Interviewer: How does a nanobody cover exposed hydrophobic side chains when both positive and negative charges surround them? That is the problem at this largely helical site on a bacterial DUF4325 domain-containing protein.

The target is: MLIKVKSLVGTSVSSRKDGRKLRRKILDTLANSQESVIVDFGGMEIASVSFLDEGIALLLEDITIEEMGKKVKVINIDELDRKLLNFITLSRKKERDTLQQGE

The starting nanobody is: QVQLVESGGGLVQAGGSLRLSCAASGRPFSRYIVGWFRQAPGKERDIVAAINYSDGSTYYADSVKGRFTISRDNAKNTVYLQMNSLKPEDTAVYYCNADYLRRSGSEADDSWGQGTQVTVSS

Predicted complex (target, then binder):
Amino acid sequence: MLIKVKSLVGTSVSSRKDGRKLRRKILDTLANSQESVIVDFGGMEIASVSFLDEGIALLLEDITIEEMGKKVKVINIDELDRKLLNFITLSRKKERDTLQQGE
Amino acid sequence: QVQLVESGGGLVQAGGSLRLSCAASGRPFSRYIVGWFRQAPGKERDIVAAINYSDGSTYYADSVKGRFTISRDNAKNTVYLQMNSLKPEDTAVYYCNADYLRRSGSEADDSWGQGTQVTVSS
């Protein structure tokens, strides 16, 4: 299944509201299909921790990092944004591990 | 909402060094990802470096690895960007960004500093 992010939220994104639209679409698509979801950032200008966190990294509240790697594929993203997304995703995983230990 | 005060920009010759500071007020940086971004004239804004304030893990753009170091001082609630071996292509407005990593349902957007100009002459 293909999600064209530009069609969903527009060209420039900087808010968690836009990220929530993307995350909801990903989760609905995964619920309705056994196939992986392709998230296409073609034509996007991303420079937002908030958007990448809310839209992608926060999926870790619903799926494991292993499931994310198998079922959610991000394409046509600038190399810097991909590395930033990976950093945010790992930060989310570490924070969850800390909360489970230190609560 | 955290408020950010940036400092340390200026004019420097190629090969020189600068240290940028980003101090938080209003609330501490705990559970924040703090990043430095830059925007050169006519270019898109790009990430330079980021730090997970809670555990100190860091991330760098390839163009600055080995030259720039992001760090934190928990006592001062401040994040630094040490920029060494500066090149003319590092000329940009540098922005501090802080984003709180909460569970879903948060309505708060990230915070940005006002920006500080860094100019590297050849």

Designer: Every structure and binding effect here is predicted, and none is measured. Numbering runs sequentially along each chain, with no antibody scheme. Each mutant is compared with the reference, the best design so far.

Interviewer: What happens with alanine 50 to asparagine and asparagine 52 to threonine, in the binder's CDR2?

Designer: Ala50 rests against target Phe87, and Asn52 hydrogen-bonds to target Ser91. Predicted affinity decreases. The mutant cannot be placed reliably on the target, but a larger, polar residue may suit the phenyl ring poorly.

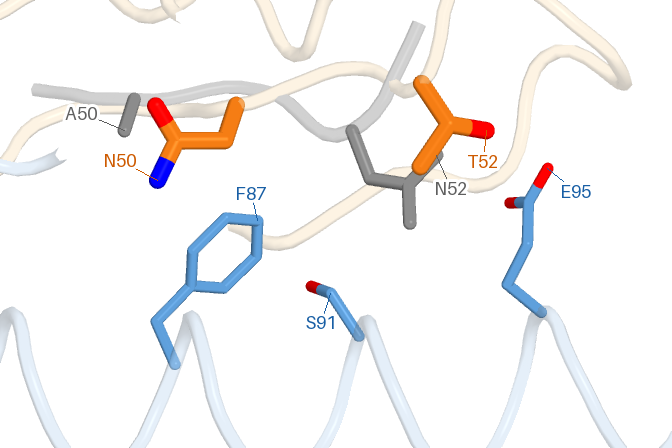
Asparagine 52 to threonine and alanine 50 to asparagine, with old side chains gray, new ones orange, and target Phe87, Ser91 and Glu95 blue. Dashes in these pictures mark polar contacts in a single prediction; the discussion ignores those that don't recur across predictions.

Interviewer: And asparagine 52 to valine, with arginine 103 to asparagine?

Designer: Asn52 has that bond to Ser91, while Arg103 in CDR3 grazes target Glu61, Arg92 and Leu99. The pair underperforms in silico. Its binding geometry is uncertain, though valine's inability to form a side-chain hydrogen bond could contribute.

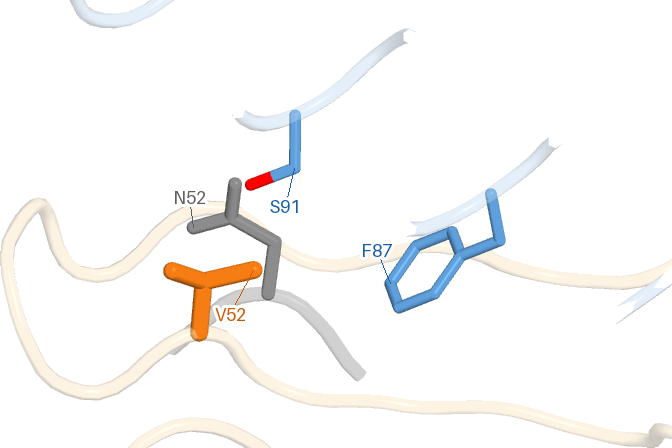
Asparagine 52 to valine, beside target Phe87 and Ser91.

Interviewer: What about aspartate 55 to glycine and arginine 102 to lysine?

Designer: Asp55 forms a salt bridge with target Lys94, and the Arg102 backbone hydrogen-bonds to target Arg92. The change is computed to be unfavorable, with no dependable structure. Losing the bridge is a plausible cause, since lysine could keep a backbone bond.

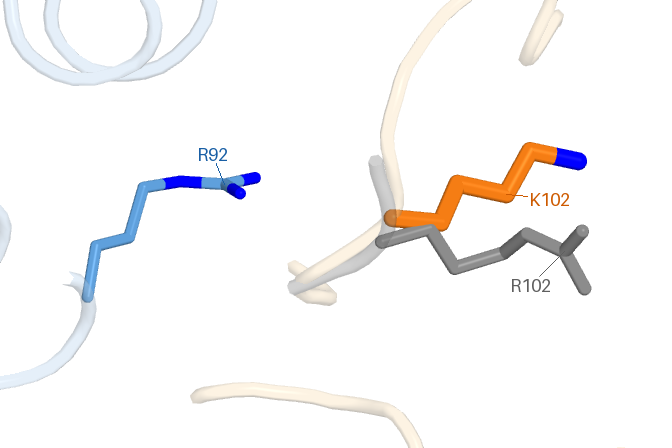
Arginine 102 to lysine, beside target Arg92.

Interviewer: How does serine 104 to asparagine fare alone?

Designer: Ser104 lies against target Leu58 and hydrogen-bonds to target Glu61 through both backbone and side chain. Predicted affinity is lower. The new contacts are unresolved, but the longer amide may not fit where the hydroxyl does.

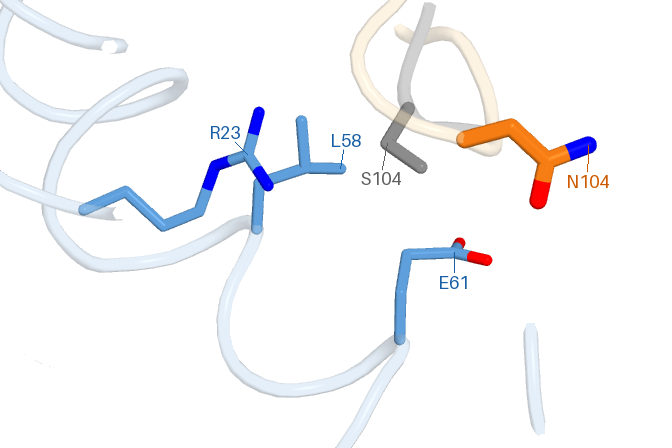
Serine 104 to asparagine, with target Arg23, Leu58 and Glu61.

Interviewer: Take isoleucine 33 to threonine, serine 104 to histidine and aspartate 110 to serine.

Designer: Ile33 in CDR1 contacts target Phe87, Ile88 and Ser91. Ser104 meets Leu58 and Glu61, and Asp110 in CDR3 hydrogen-bonds to target Ser50. This mutant is inferior by the score. It has no trustworthy model, and any of these disturbed patches could be responsible.

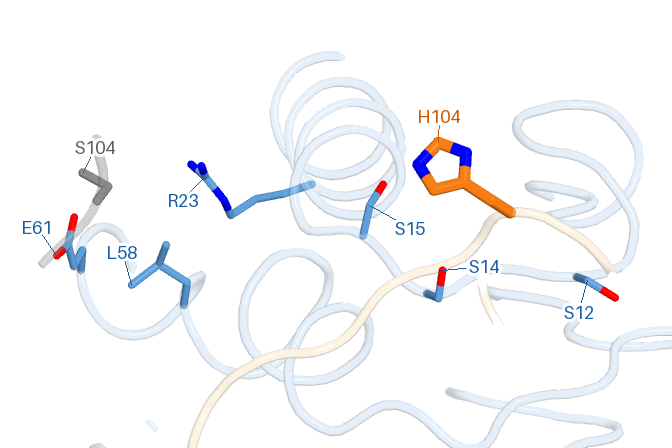
Serine 104 to histidine, laid onto the reference pose near target Arg23, Leu58 and Glu61.

Interviewer: What of arginine 31 to asparagine, asparagine 52 to leucine and aspartate 99 to glycine?

Designer: Arg31 in CDR1 pairs with target Glu95 and touches target Leu99, while Asn52 bonds to Ser91. The binder's Asp99, in CDR3, bridges to target Arg16 and contacts Val49 and Ser50, but lies near the target's like-charged Asp53. Predicted affinity is essentially unchanged, so the starting design remains the reference.

Leu52 now leans on Ser91, Asn31 and Gly99 make little contact, and Ser104 loses its partners. New hydrogen bonds, from Ser57 to target Lys94 and from Asp110 to the target's Val49 backbone, may compensate, as may reduced repulsion from Asp53.

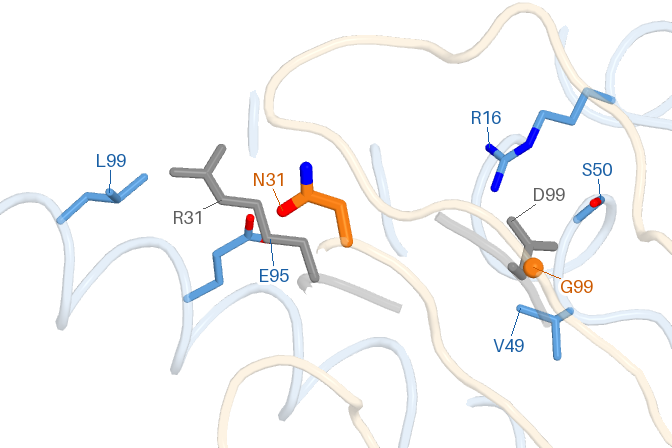
Aspartate 99 to glycine and arginine 31 to asparagine, with target Arg16, Val49, Ser50, Glu95 and Leu99.

Interviewer: And proline 28 to leucine, aspartate 99 to phenylalanine and arginine 103 to phenylalanine?

Designer: Pro28 in CDR1 has no stable partner, Asp99 meets target Arg16, Val49 and Ser50, and Arg103 only skims the target. Together they decrease predicted affinity. No clear complex emerges, though a ring at 99 might be too bulky.

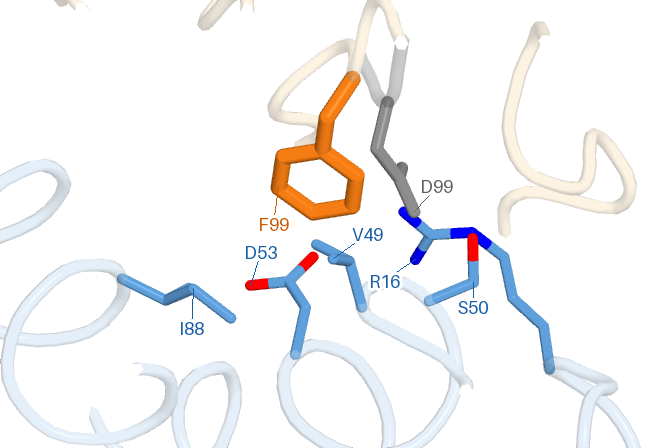
Aspartate 99 to phenylalanine, among target Arg16, Val49, Ser50, Asp53 and Ile88.

Interviewer: What does leucine 101 to tyrosine do?

Designer: Leu101 in CDR3 nestles against target Ser91 and Arg92. Tyrosine underperforms in silico. Its placement is uncertain, but the larger, rigid ring may crowd that helix.

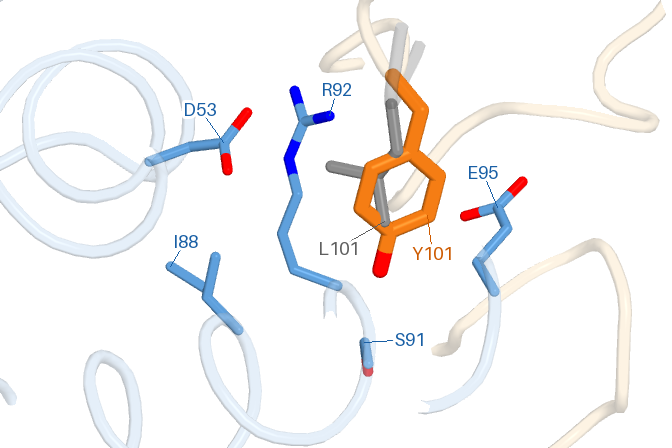
Leucine 101 to tyrosine, with target Asp53, Ile88, Ser91, Arg92 and Glu95.

Interviewer: How about isoleucine 33 to tryptophan with aspartate 110 to asparagine?

Designer: Ile33 covers target Phe87, Ile88 and Ser91, and Asp110 bonds to target Ser50. Predicted affinity is lower. Without a reliable structure, crowding by tryptophan and loss of the charge are both possible explanations.

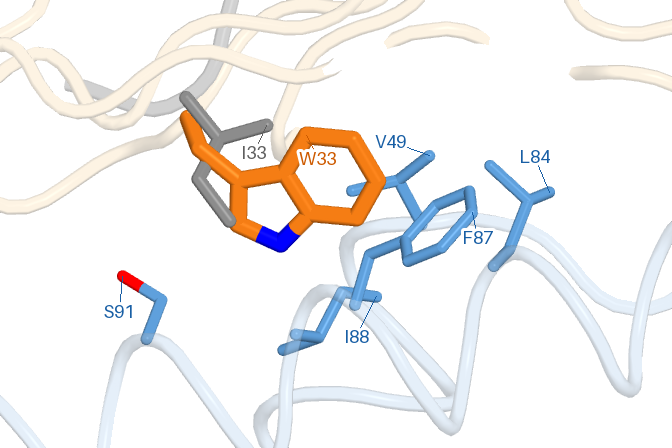
Isoleucine 33 to tryptophan, with target Val49, Leu84, Phe87, Ile88 and Ser91.

Interviewer: Consider threonine 58 to alanine, tyrosine 100 to lysine and arginine 102 to lysine.

Designer: Thr58 in CDR2 brushes target Phe87, while the backbones of Tyr100 and Arg102 bond to target Arg16 and Arg92, respectively. Predicted affinity increases, and all three mutations enter the reference. The contacts stay the same, so they do not explain the gain.

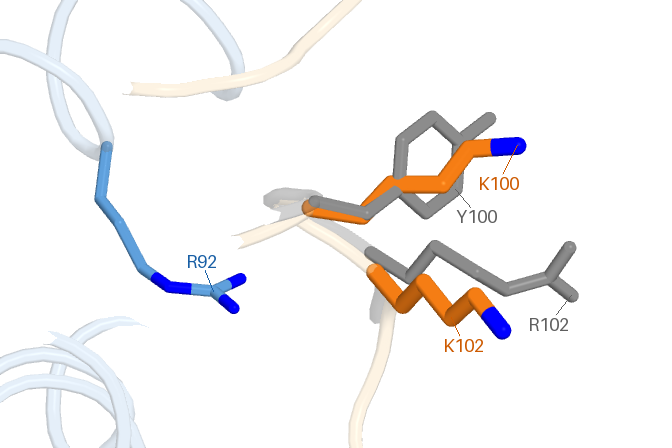
Arginine 102 to lysine and tyrosine 100 to lysine, with target Arg92.

Interviewer: What follows from aspartate 99 to valine and aspartate 109 to tyrosine?

Designer: Asp99 still bridges to target Arg16 and touches Val49 and Ser50, close to Asp53. Asp109 in CDR3 skims target Ser15 and Arg16. The pair outperforms the reference in silico and is carried forward.

Val99 sits against Val49, Tyr109 finds no steady partner, and the binder's Asp110 takes over the bridge to Arg16. Valine plausibly relieves repulsion while suiting its nonpolar neighbor, although neither mutation is isolated.

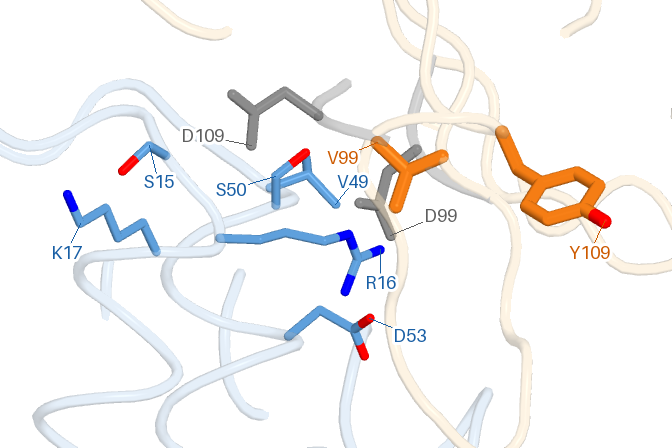
Aspartate 99 to valine and aspartate 109 to tyrosine, with target Ser15, Arg16, Val49, Ser50 and Asp53.

Interviewer: And tyrosine 59 to serine with arginine 103 to lysine?

Designer: Tyr59 in CDR2 lies across target Lys83, Leu84 and Phe87 and hydrogen-bonds to the target's Leu80 backbone. Arg103 now forms a salt bridge with target Glu61. Predicted affinity decreases sharply, and no convincing arrangement emerges. Serine may offer too little nonpolar surface, or lysine may pair less well with Glu61.

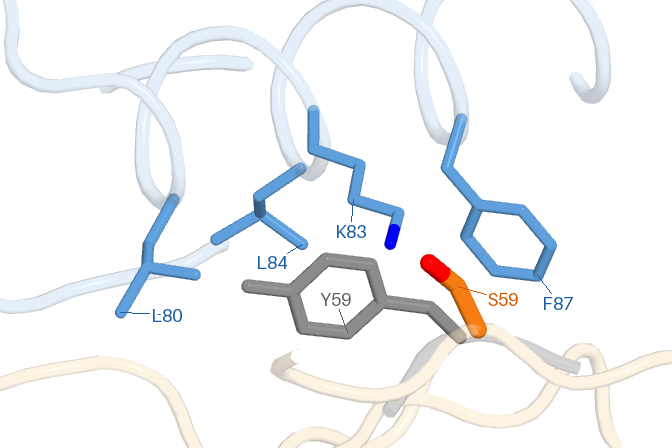
Tyrosine 59 to serine, with target Leu80, Lys83, Leu84 and Phe87.

Interviewer: What about serine 57 to glycine, alanine 58 to threonine and lysine 102 to arginine?

Designer: Ser57 and Ala58 graze target Phe87, Ser57 also grazes target Lys94, and Lys102 has the backbone bond to Arg92. The combination is inferior by the score. Gly57 and Thr58 remain marginal contacts. Arg102 keeps the bond and bridges to target Glu54, but approaches target Arg16, Arg20 and Arg23, whose repulsion may outweigh that bridge.

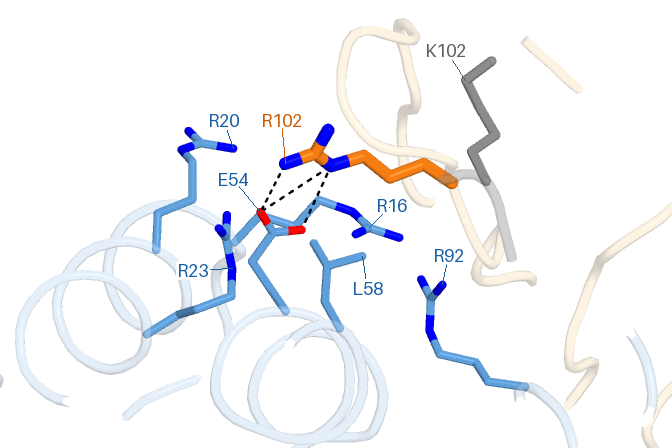
Lysine 102 to arginine, among target Arg16, Arg20, Arg23, Glu54, Leu58 and Arg92.

Interviewer: Take asparagine 52 to leucine, tyrosine 59 to phenylalanine and leucine 101 to alanine.

Designer: Asn52 bonds to target Ser91, Tyr59 lies along the target from Leu80 to Phe87, and Leu101 contacts target Ser91 and Arg92. This is computed to be strongly unfavorable, with the new contacts unresolved. Leu52 appears earlier without a net cost, so suspicion leans toward shrinking Leu101 or keeping a ring at 59 without its hydroxyl.

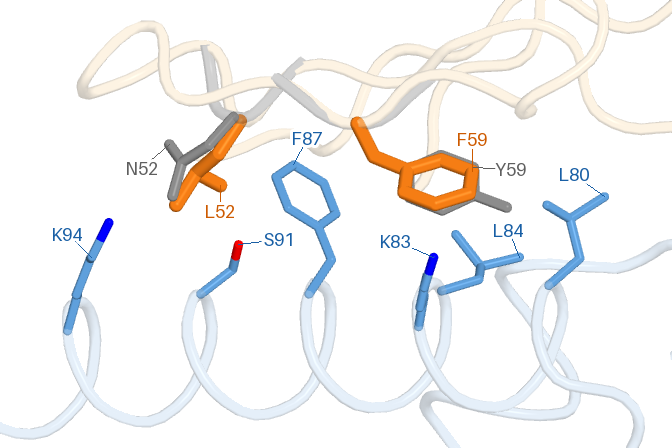
Tyrosine 59 to phenylalanine and asparagine 52 to leucine, laid onto the reference pose with target Leu80, Lys83, Phe87 and Ser91.

Interviewer: How do asparagine 52 to threonine, lysine 102 to asparagine and serine 106 to threonine fare?

Designer: Asn52 and Lys102 bond to target Ser91 and Arg92, and Ser106 in CDR3 brushes target Arg16. Predicted affinity is much lower. Yet both bonds survive, and while Thr106 has no steady contact, binder Ala108 gains one with Arg16. The contacts do not explain so large a drop.

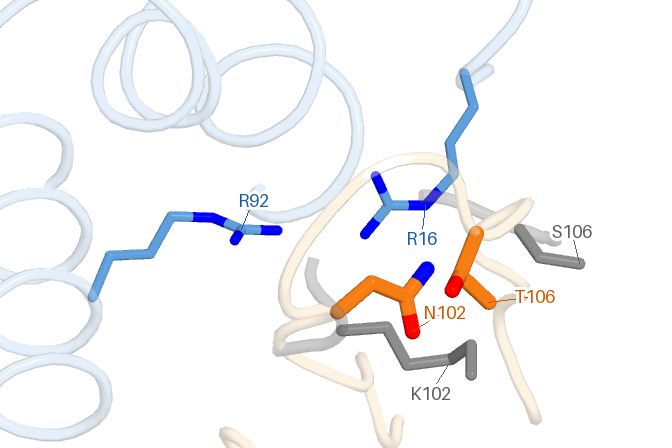
Lysine 102 to asparagine and serine 106 to threonine, with target Arg16 and Arg92.

Interviewer: And arginine 31 to asparagine with glutamate 107 to isoleucine?

Designer: Arg31 bridges to target Glu95, and Glu107 in CDR3 rests against target Arg16. The mutant underperforms by a wide margin in silico. Its geometry is uncertain, but both mutations remove a charge beside an opposite one, which may be the cost.

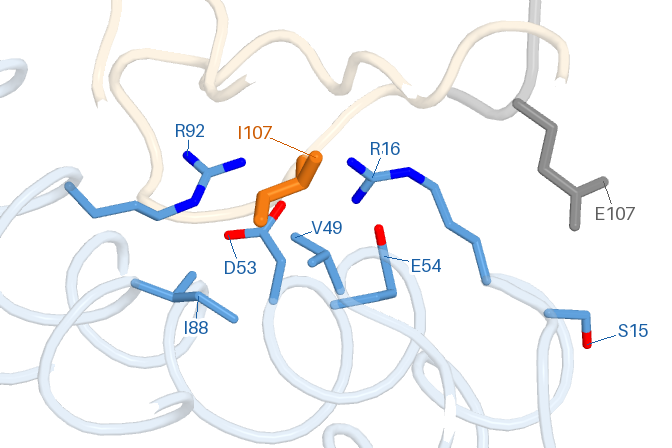
Glutamate 107 to isoleucine, laid onto the reference pose with target Ser15, Arg16, Asp53, Glu54 and Arg92.

Interviewer: What of alanine 50 to glutamine, valine 99 to proline and leucine 101 to methionine?

Designer: The old residues touch target Phe87, Val49, and Ser91 with Arg92, respectively. The mutant is far inferior by the score and cannot be positioned with confidence. Glutamine could crowd Phe87, proline could distort CDR3, or methionine could fit less snugly.

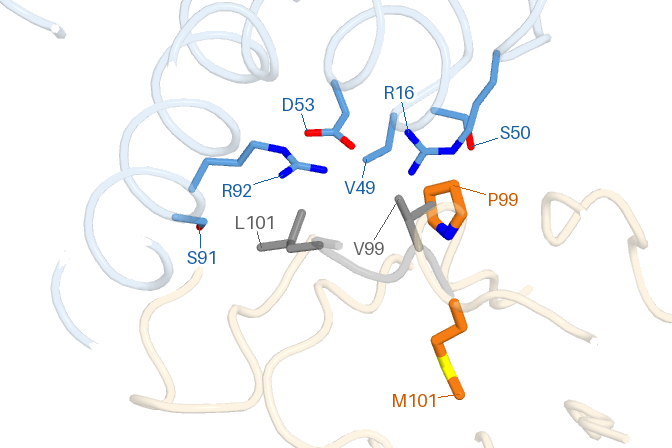
Valine 99 to proline and leucine 101 to methionine, with target Arg16, Val49, Ser50, Ser91 and Arg92.

Interviewer: What does tyrosine 59 to threonine do?

Designer: Tyr59 covers target Lys83, Leu84 and Phe87 and bonds to the Leu80 backbone. Predicted affinity increases, and this mutant becomes the reference.

Thr59 keeps only the Phe87 contact, while the backbone of binder Tyr60 gains a hydrogen bond to Lys83. Binder Ile33 loses target Ile88, and binder Asp62 nears the target's like-charged Glu79. Removing the ring may let the backbone approach Lys83, while threonine's methyl group supplies nonpolar surface that serine lacks.

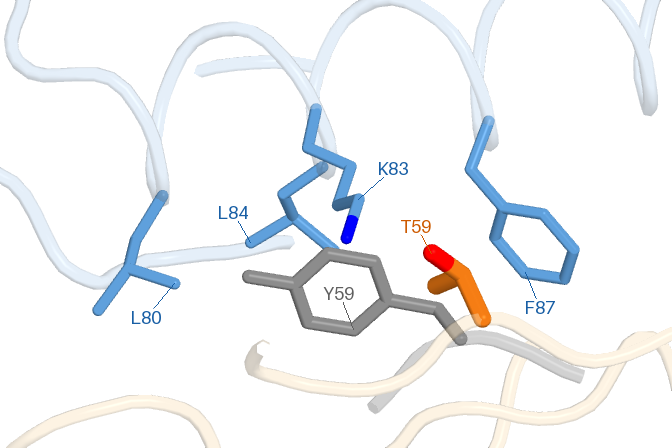
Tyrosine 59 to threonine, with target Leu80, Lys83, Leu84 and Phe87.

Interviewer: Which design is best overall?

Designer: That one, with predicted affinity far higher than at the start. It carries Ala58, Thr59, Val99, Lys100, Lys102 and Tyr109.

Its sequence is: QVQLVESGGGLVQAGGSLRLSCAASGRPFSRYIVGWFRQAPGKERDIVAAINYSDGSATYADSVKGRFTISRDNAKNTVYLQMNSLKPEDTAVYYCNAVKLKRSGSEAYDSWGQGTQVTVSS

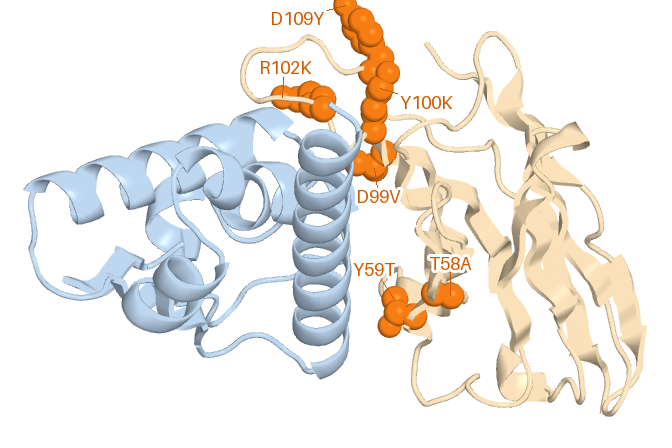
The final complex, with the target pale blue, the binder pale orange, and side chains that differ from the start as orange spheres.

Interviewer: So what does this target want from a binder?

Designer: The predictions favor compact side chains against its hydrophobic surface: binder Ile33, Ala50 and Thr59 around target Phe87, Val99 against target Val49, and Leu101 along target Ser91 and Arg92. Framework Phe37 and Ile47 extend that cover.

Around it, they favor matched charges, with binder Arg31, Asp55, Asp62, Lys102 and Asp110 meeting target Glu95, Lys94, Lys83, Glu54 and Arg16, respectively. Small polar residues add hydrogen bonds, from Asn52 to target Ser91 and from Ser104 to target Glu61.

Single mutations give the firmest guidance: threonine over tyrosine at 59, leucine over tyrosine at 101, and serine over asparagine at 104. More tentatively, the predictions favor avoiding bulk at 33, 50 and 99, an acid next to target Asp53, and the removal of charges that face opposite ones unless another residue takes over.